# Fitting a helical minibinder to a DksA/TraR protein

A helical surface that mixes charged side chains with alanines and leucines poses a double problem: a partner has to cover the nonpolar patches closely without burying a charge that lacks a counterpart. Such a surface was presented by a zinc finger DksA/TraR C4-type domain-containing protein from Pseudomonadota, and the partner was a 76-residue minibinder. All structures and changes in binding came from a computer model's assessment of predicted interfaces, not from measurement.

Target sequence: MSSFTINRVPGGDYMNPAQKEFFEGVLRARLGEVADSARAAKEALAGLGIAADALDQGLIEEERNTLYRTLERLNAQSAEITRAIQAIKDDEYGWCEDTGEEIGLERLIAQPTAKLSAVAQARMESAAAHYNR

Starting binder: DIKELLEELRKVAEFLEKIFDEDDEDAEDIAKVVIRILKVLMGKLSEEQEEQAERIIEILERRLRELRRARRRARQ

Each trial made one replacement in the best design so far, called the reference. The starting binder had no reliably modelled position on the target, so none of its contacts could be assigned.

## Helix 2, helix 1 and the loop between them

Trial 1 made p.Val33Thr in the binder's helix 2, where the valine had no known partner. Predicted binding was weaker, and the binder's position remained uncertain. Threonine resembles valine in shape but trades a methyl for a hydroxyl, so the loss of nonpolar surface may have mattered.

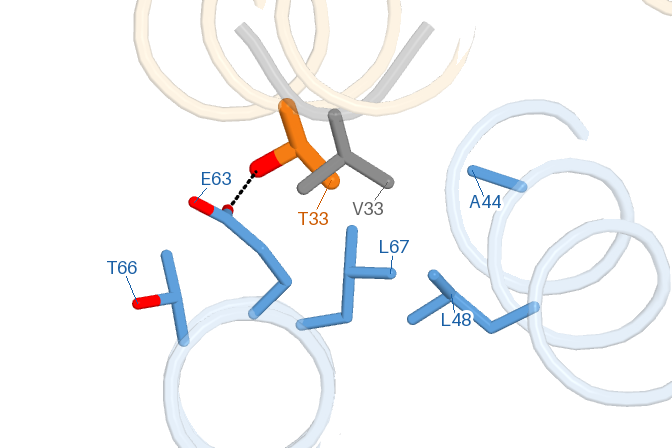
The p.Val33Thr replacement near target Ala44, Leu48, Glu63, Thr66 and Leu67, with the old side chain gray, the new one orange and target residues blue. Only one of the repeated predictions is pictured each time, with dashes for its possible hydrogen bonds; a bond that most other predictions lack is treated as absent in the text.

In trial 2, p.Asp21Pro replaced an aspartate of unknown contacts in the loop after helix 1. This was predicted to be harmless, though no gain, and was not kept. The proline, which removed a charge and restricted the backbone, had no lasting contact with the target.

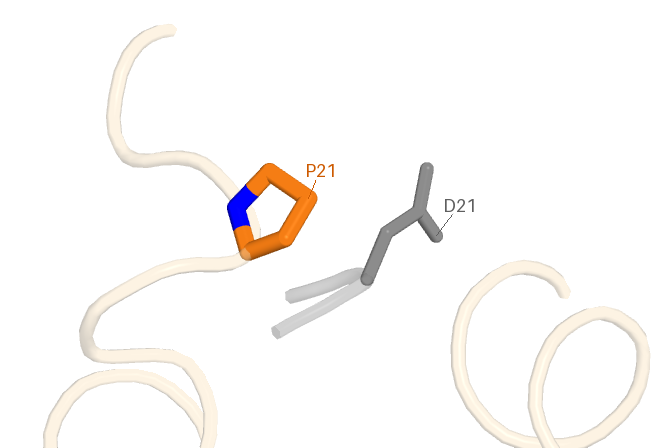
The p.Asp21Pro replacement, with no target residue near enough to be drawn.

Trial 3 shortened another loop residue without assigned contacts, through p.Ile19Ala. Predicted binding hardly changed, and the reference stood. The alanine did not consistently reach the target.

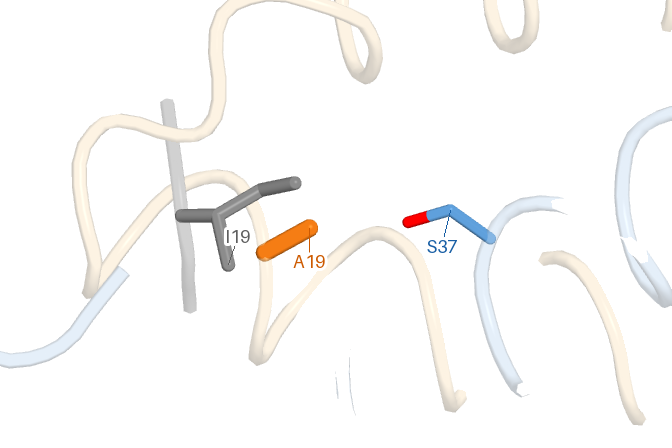
The p.Ile19Ala replacement beside target Ser37.

Trial 4, p.Leu5Ser, put a small polar residue in helix 1 in place of a leucine whose partners were undefined. It was predicted to be harmless but unhelpful. With the binder unsettled both before and after, this said little about the leucine's value.

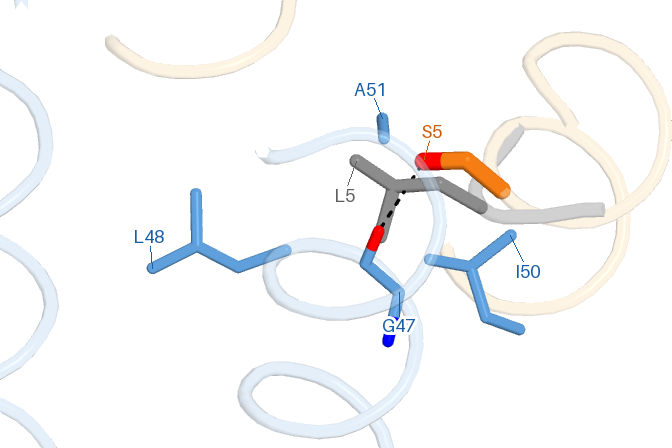
The p.Leu5Ser replacement near target Gly47, Leu48, Ile50 and Ala51, with the old binder overlaid on the new pose.

Trial 5 tested p.Ile37Leu in helix 2, again without known contacts for the original residue. Predicted binding stayed about level, so isoleucine remained. The leucine rested against target Leu48, and the two isomers probably offered similar nonpolar surface.

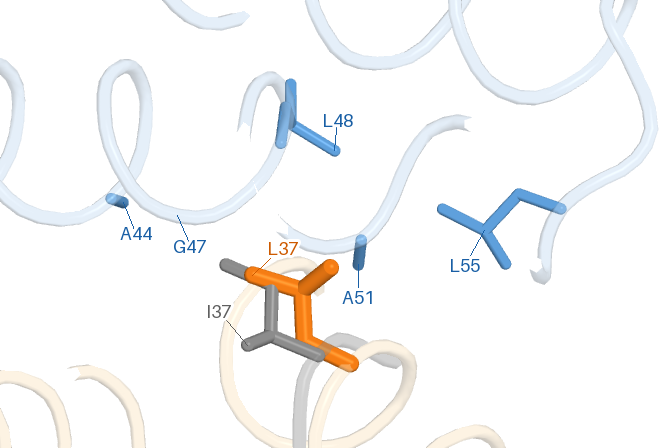
The p.Ile37Leu replacement among target Ala44, Gly47, Leu48, Ala51 and Leu55.

In trial 6, p.Val40Gly removed a helix 2 side chain whose contacts were likewise unassigned. The replacement was predicted to be helpful and entered the reference, which now had a well-defined position on the target. Binder Gly40 only grazed target Leu55 and Leu59. Since glycine added little contact of its own, the likely benefit was room: the branched valine may have kept the helix from settling against the target.

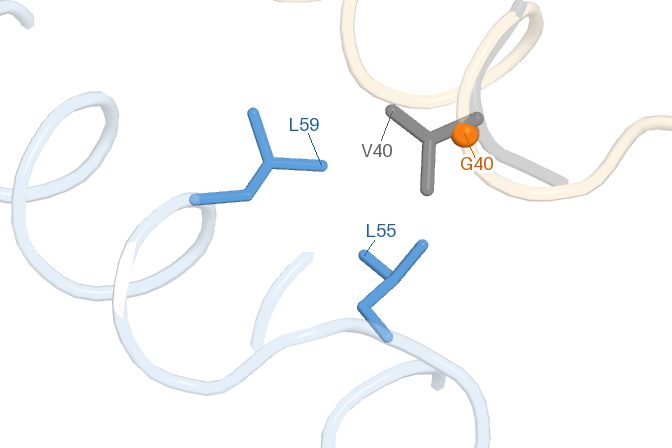
The p.Val40Gly replacement near target Leu55 and Leu59, with the old binder overlaid on the new pose.

## The face of helix 2 and the adjoining loop

Trial 7 introduced p.Ile30Trp, where the binder's isoleucine had nestled against target Ala40, Ala41 and Thr70. Predicted binding was much weaker, and the binder could no longer be placed reliably. Those small target residues let a helix approach closely, probably leaving too little space for an indole ring.

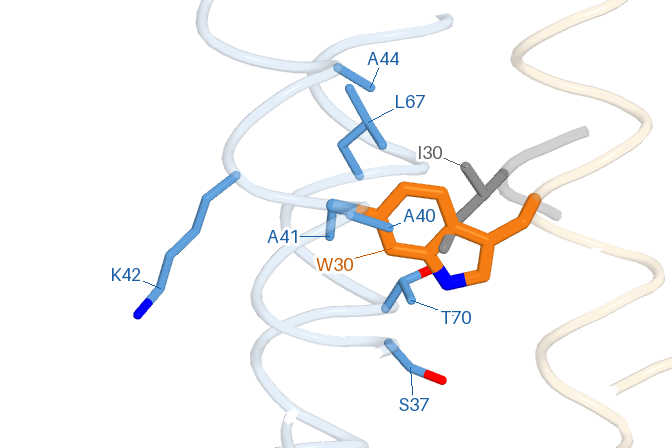
The p.Ile30Trp replacement among target Ser37, Ala40, Ala41, Ala44, Leu67 and Thr70.

Trial 8 returned to the loop with p.Asp21Gly. The aspartate lay near target Glu33, a charge of the same sign. Its removal was predicted to be harmless, without advantage, and was not adopted. Glycine made no steady contact, and the unchanged result suggested that the repulsion had been mild, perhaps screened by water.

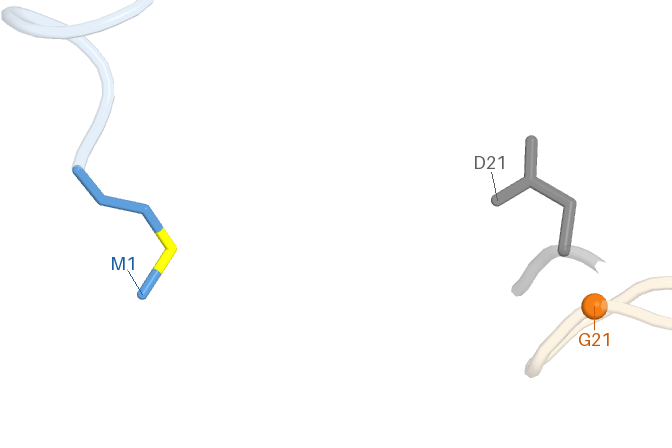
The p.Asp21Gly replacement near target Met1.

In trial 9, p.Ile30Met offered target Ala40, Ala41 and Thr70 a longer, unbranched chain in place of the isoleucine they had touched. This was predicted to be harmful, though less so than tryptophan, and the binding position again became uncertain. Nonpolar character alone was apparently insufficient; the patch seemed to prefer a compact shape.

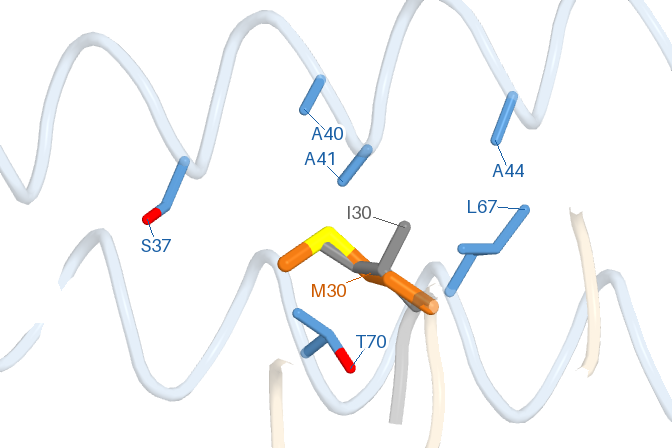
The p.Ile30Met replacement among target Ser37, Ala40, Ala41, Ala44, Leu67 and Thr70.

Trial 10 made p.Val33Glu. In this reference the binder's valine lay against target Glu63, Thr66 and Leu67. Predicted binding became far weaker, with no dependable arrangement of the chains. A carboxylate here would probably have been partly buried beside a leucine and repelled by target Glu63.

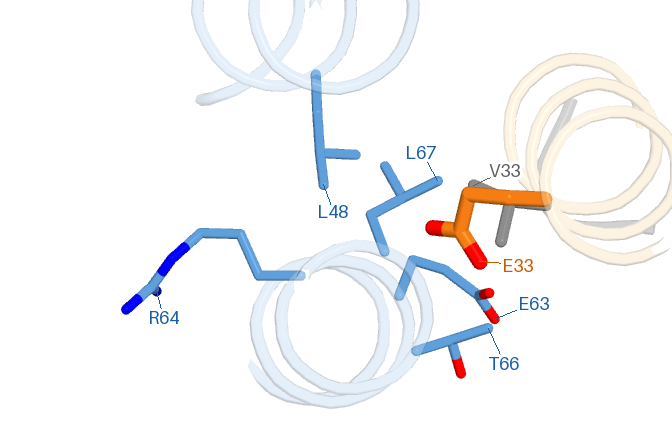
The p.Val33Glu replacement near target Leu48, Glu63, Arg64, Thr66 and Leu67, with the variant overlaid on the earlier design's pose.

Trial 11, p.Val33Tyr, exchanged the same valine, with the same neighbours, for an aromatic residue. It was predicted to be very harmful, and the defined binding position was lost. Tyrosine was probably too bulky. Together with threonine and glutamate, it pointed to a site suited to a small, wholly nonpolar side chain.

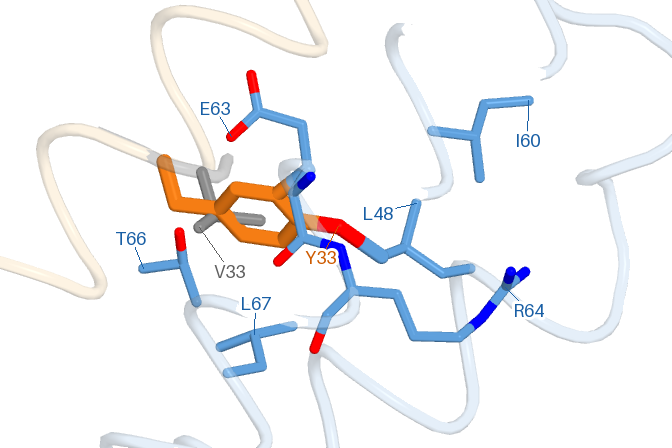
The p.Val33Tyr replacement among target Leu48, Ile60, Glu63, Arg64, Thr66 and Leu67.

Trial 12 applied p.Glu22Val to a binder loop residue that had no persistent target contact. Predicted binding was essentially unchanged, and glutamate stayed. The valine also remained clear of the target.

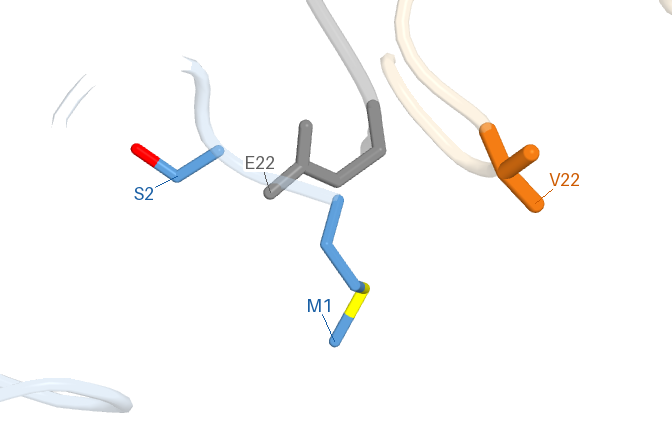
The p.Glu22Val replacement near target Met1 and Ser2.

## The edge near target Ile50 and Leu55

In trial 13, p.Glu4Ala trimmed a helix 1 glutamate that leaned on target Ile50. The replacement was predicted to be harmless but no improvement, and was set aside. Alanine gave up the contact, which therefore seemed to contribute little.

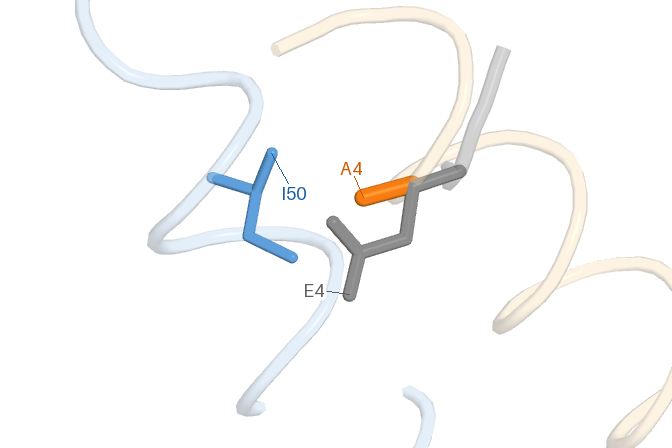
The p.Glu4Ala replacement beside target Ile50.

Trial 14 made p.Leu41Arg late in helix 2, where the binder's leucine had met target Leu55. Weaker binding was predicted, and the binder's placement became unreliable. Arginine probably spoiled a leucine-to-leucine contact by bringing a strongly hydrated charge to a nonpolar patch.

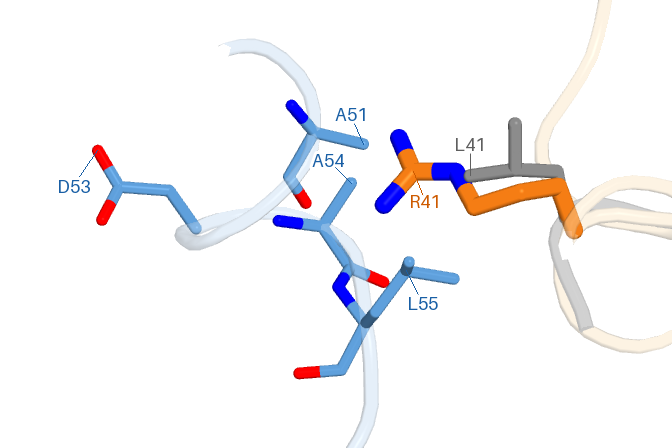
The p.Leu41Arg replacement near target Ala51, Asp53, Ala54 and Leu55, with the variant overlaid on the earlier design's pose.

## Helix 1 and its flanking loops

Trial 15 tested p.Phe15Leu in helix 1, where the ring had lain across target Asp36, Ser37 and Ala40. Predicted binding was stronger, and the replacement was carried forward. The leucine rested on target Arg39 and Ala40, while binder Ile19 gained a contact with target Ser37. The smaller side chain may have fitted this shallow surface better and let the adjoining loop approach.

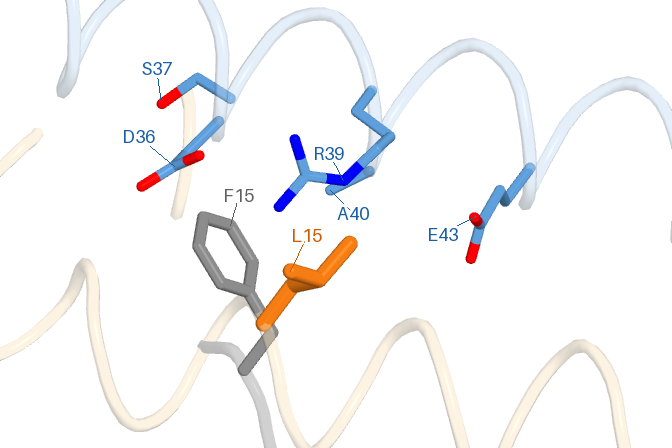
The p.Phe15Leu replacement among target Asp36, Ser37, Arg39, Ala40 and Glu43.

In trial 16, p.Glu8His replaced a helix 1 glutamate that sat close to the like charge of target Glu43. This was predicted to be helpful and joined the reference. Histidine formed a hydrogen bond with Glu43 and lay against target Ala46. Binder Lys11 gained contact with target Glu43, and binder Val12 with target Ala40, although binder Asp24 lost its hydrogen bond to target Ser37. Turning a repulsion into a hydrogen bond probably drew helix 1 closer.

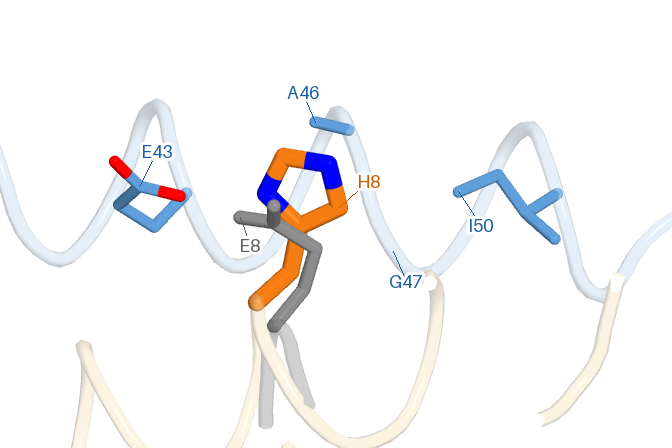
The p.Glu8His replacement near target Glu43, Ala46, Gly47 and Ile50.

Trial 17, p.His8Gln, substituted an amide for the imidazole that engaged target Glu43 and Ala46. Predicted binding was weaker, so histidine stayed. Glutamine hydrogen-bonded to the backbone of Glu43 but lacked the Ala46 contact, and the new contacts of binder Lys11 and Val12 disappeared. Removing the negative charge was apparently only part of histidine's contribution; its ring seemed to supply both a well-placed donor and a packing surface.

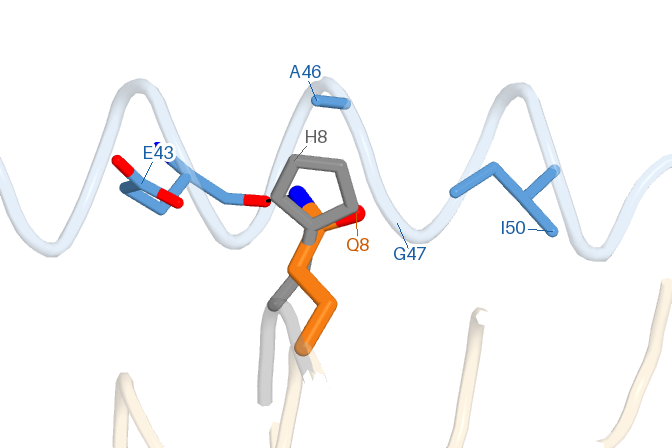
The p.His8Gln replacement near target Glu43, Ala46, Gly47 and Ile50.

Trial 18 made p.Glu22Ala at the loop glutamate, which still had no regular partner on the target. The replacement was predicted to be very harmful, leaving the binder without a reliable position. The contacts did not explain this, particularly as valine had been tolerated here in an earlier reference.

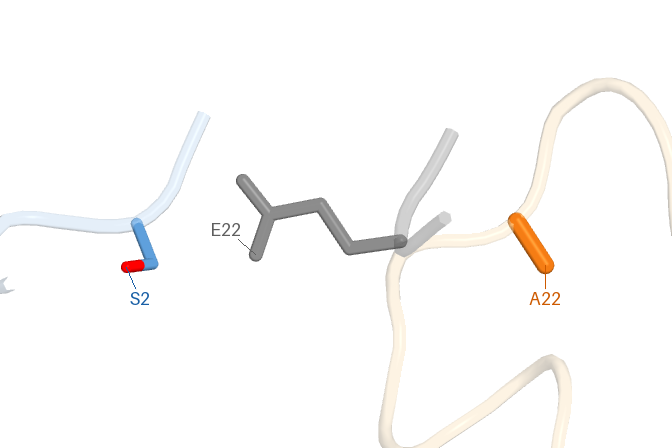
The p.Glu22Ala replacement near target Ser2.

In trial 19, p.Asp1Arg reversed the charge of the binder's first residue, which only brushed target Ile50. Weaker binding was predicted. Arginine touched Ile50 just as lightly, but binder Leu5 lost its contact with that residue. Aspartate suits the start of a helix, where it can cap the backbone, so its loss may have disturbed the first turn.

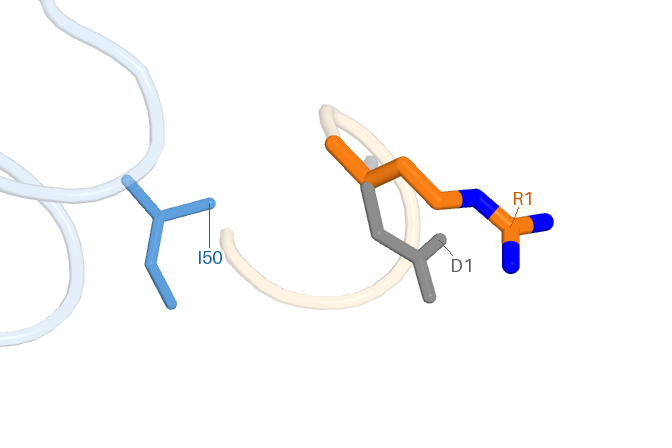
The p.Asp1Arg replacement beside target Ile50.

## The assembled interface

The best design combined p.Val40Gly, p.Phe15Leu and p.Glu8His. Its predicted binding was far stronger than that of the starting binder, and its interface was modelled with confidence.

Final binder: DIKELLEHLRKVAELLEKIFDEDDEDAEDIAKVVIRILKGLMGKLSEEQEEQAERIIEILERRLRELRRARRRARQ

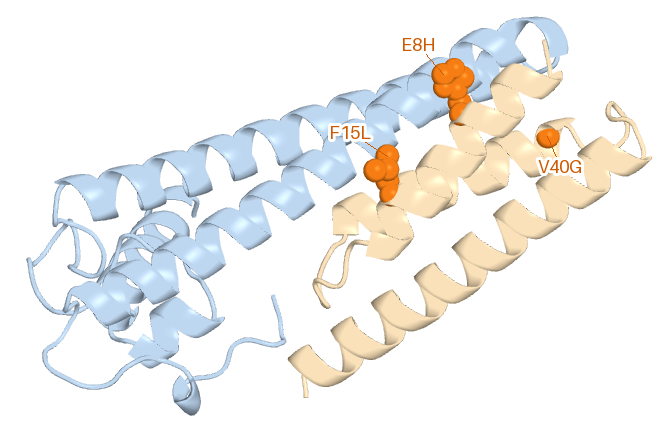
The final complex, with the target pale blue, the binder pale orange and the side chains that differ from the start as orange spheres.

The predictions favored two binder helices lying close against a target surface rich in small residues. On helix 2, they favored compact nonpolar side chains: Ile30 against target Ala40, Ala41 and Thr70, Val33 against target Glu63, Thr66 and Leu67, and Leu41 against target Leu55. Binder Ile37 covered target Leu48, while position 40 did better as glycine than as valine.

On helix 1, they favored His8, pairing with target Glu43 and touching Ala46, and leucine over phenylalanine at position 15, against target Asp36, Arg39 and Ala40. Binder Leu5, Val12 and Leu16 extended the nonpolar face. Around it, salt bridges joined binder Lys18 to target Asp36, binder Asp26 and Asp29 to target Arg73, and binder Arg36 to target Glu63, although no trial tested these.

The predictions disfavored longer or bulkier residues at binder position 30, polarity or bulk at 33, an acid facing target Glu43, and arginine at 1 or 41. Binder positions 4 and 21 tolerated the replacements tried, whereas position 22 warranted caution despite its lack of steady contact.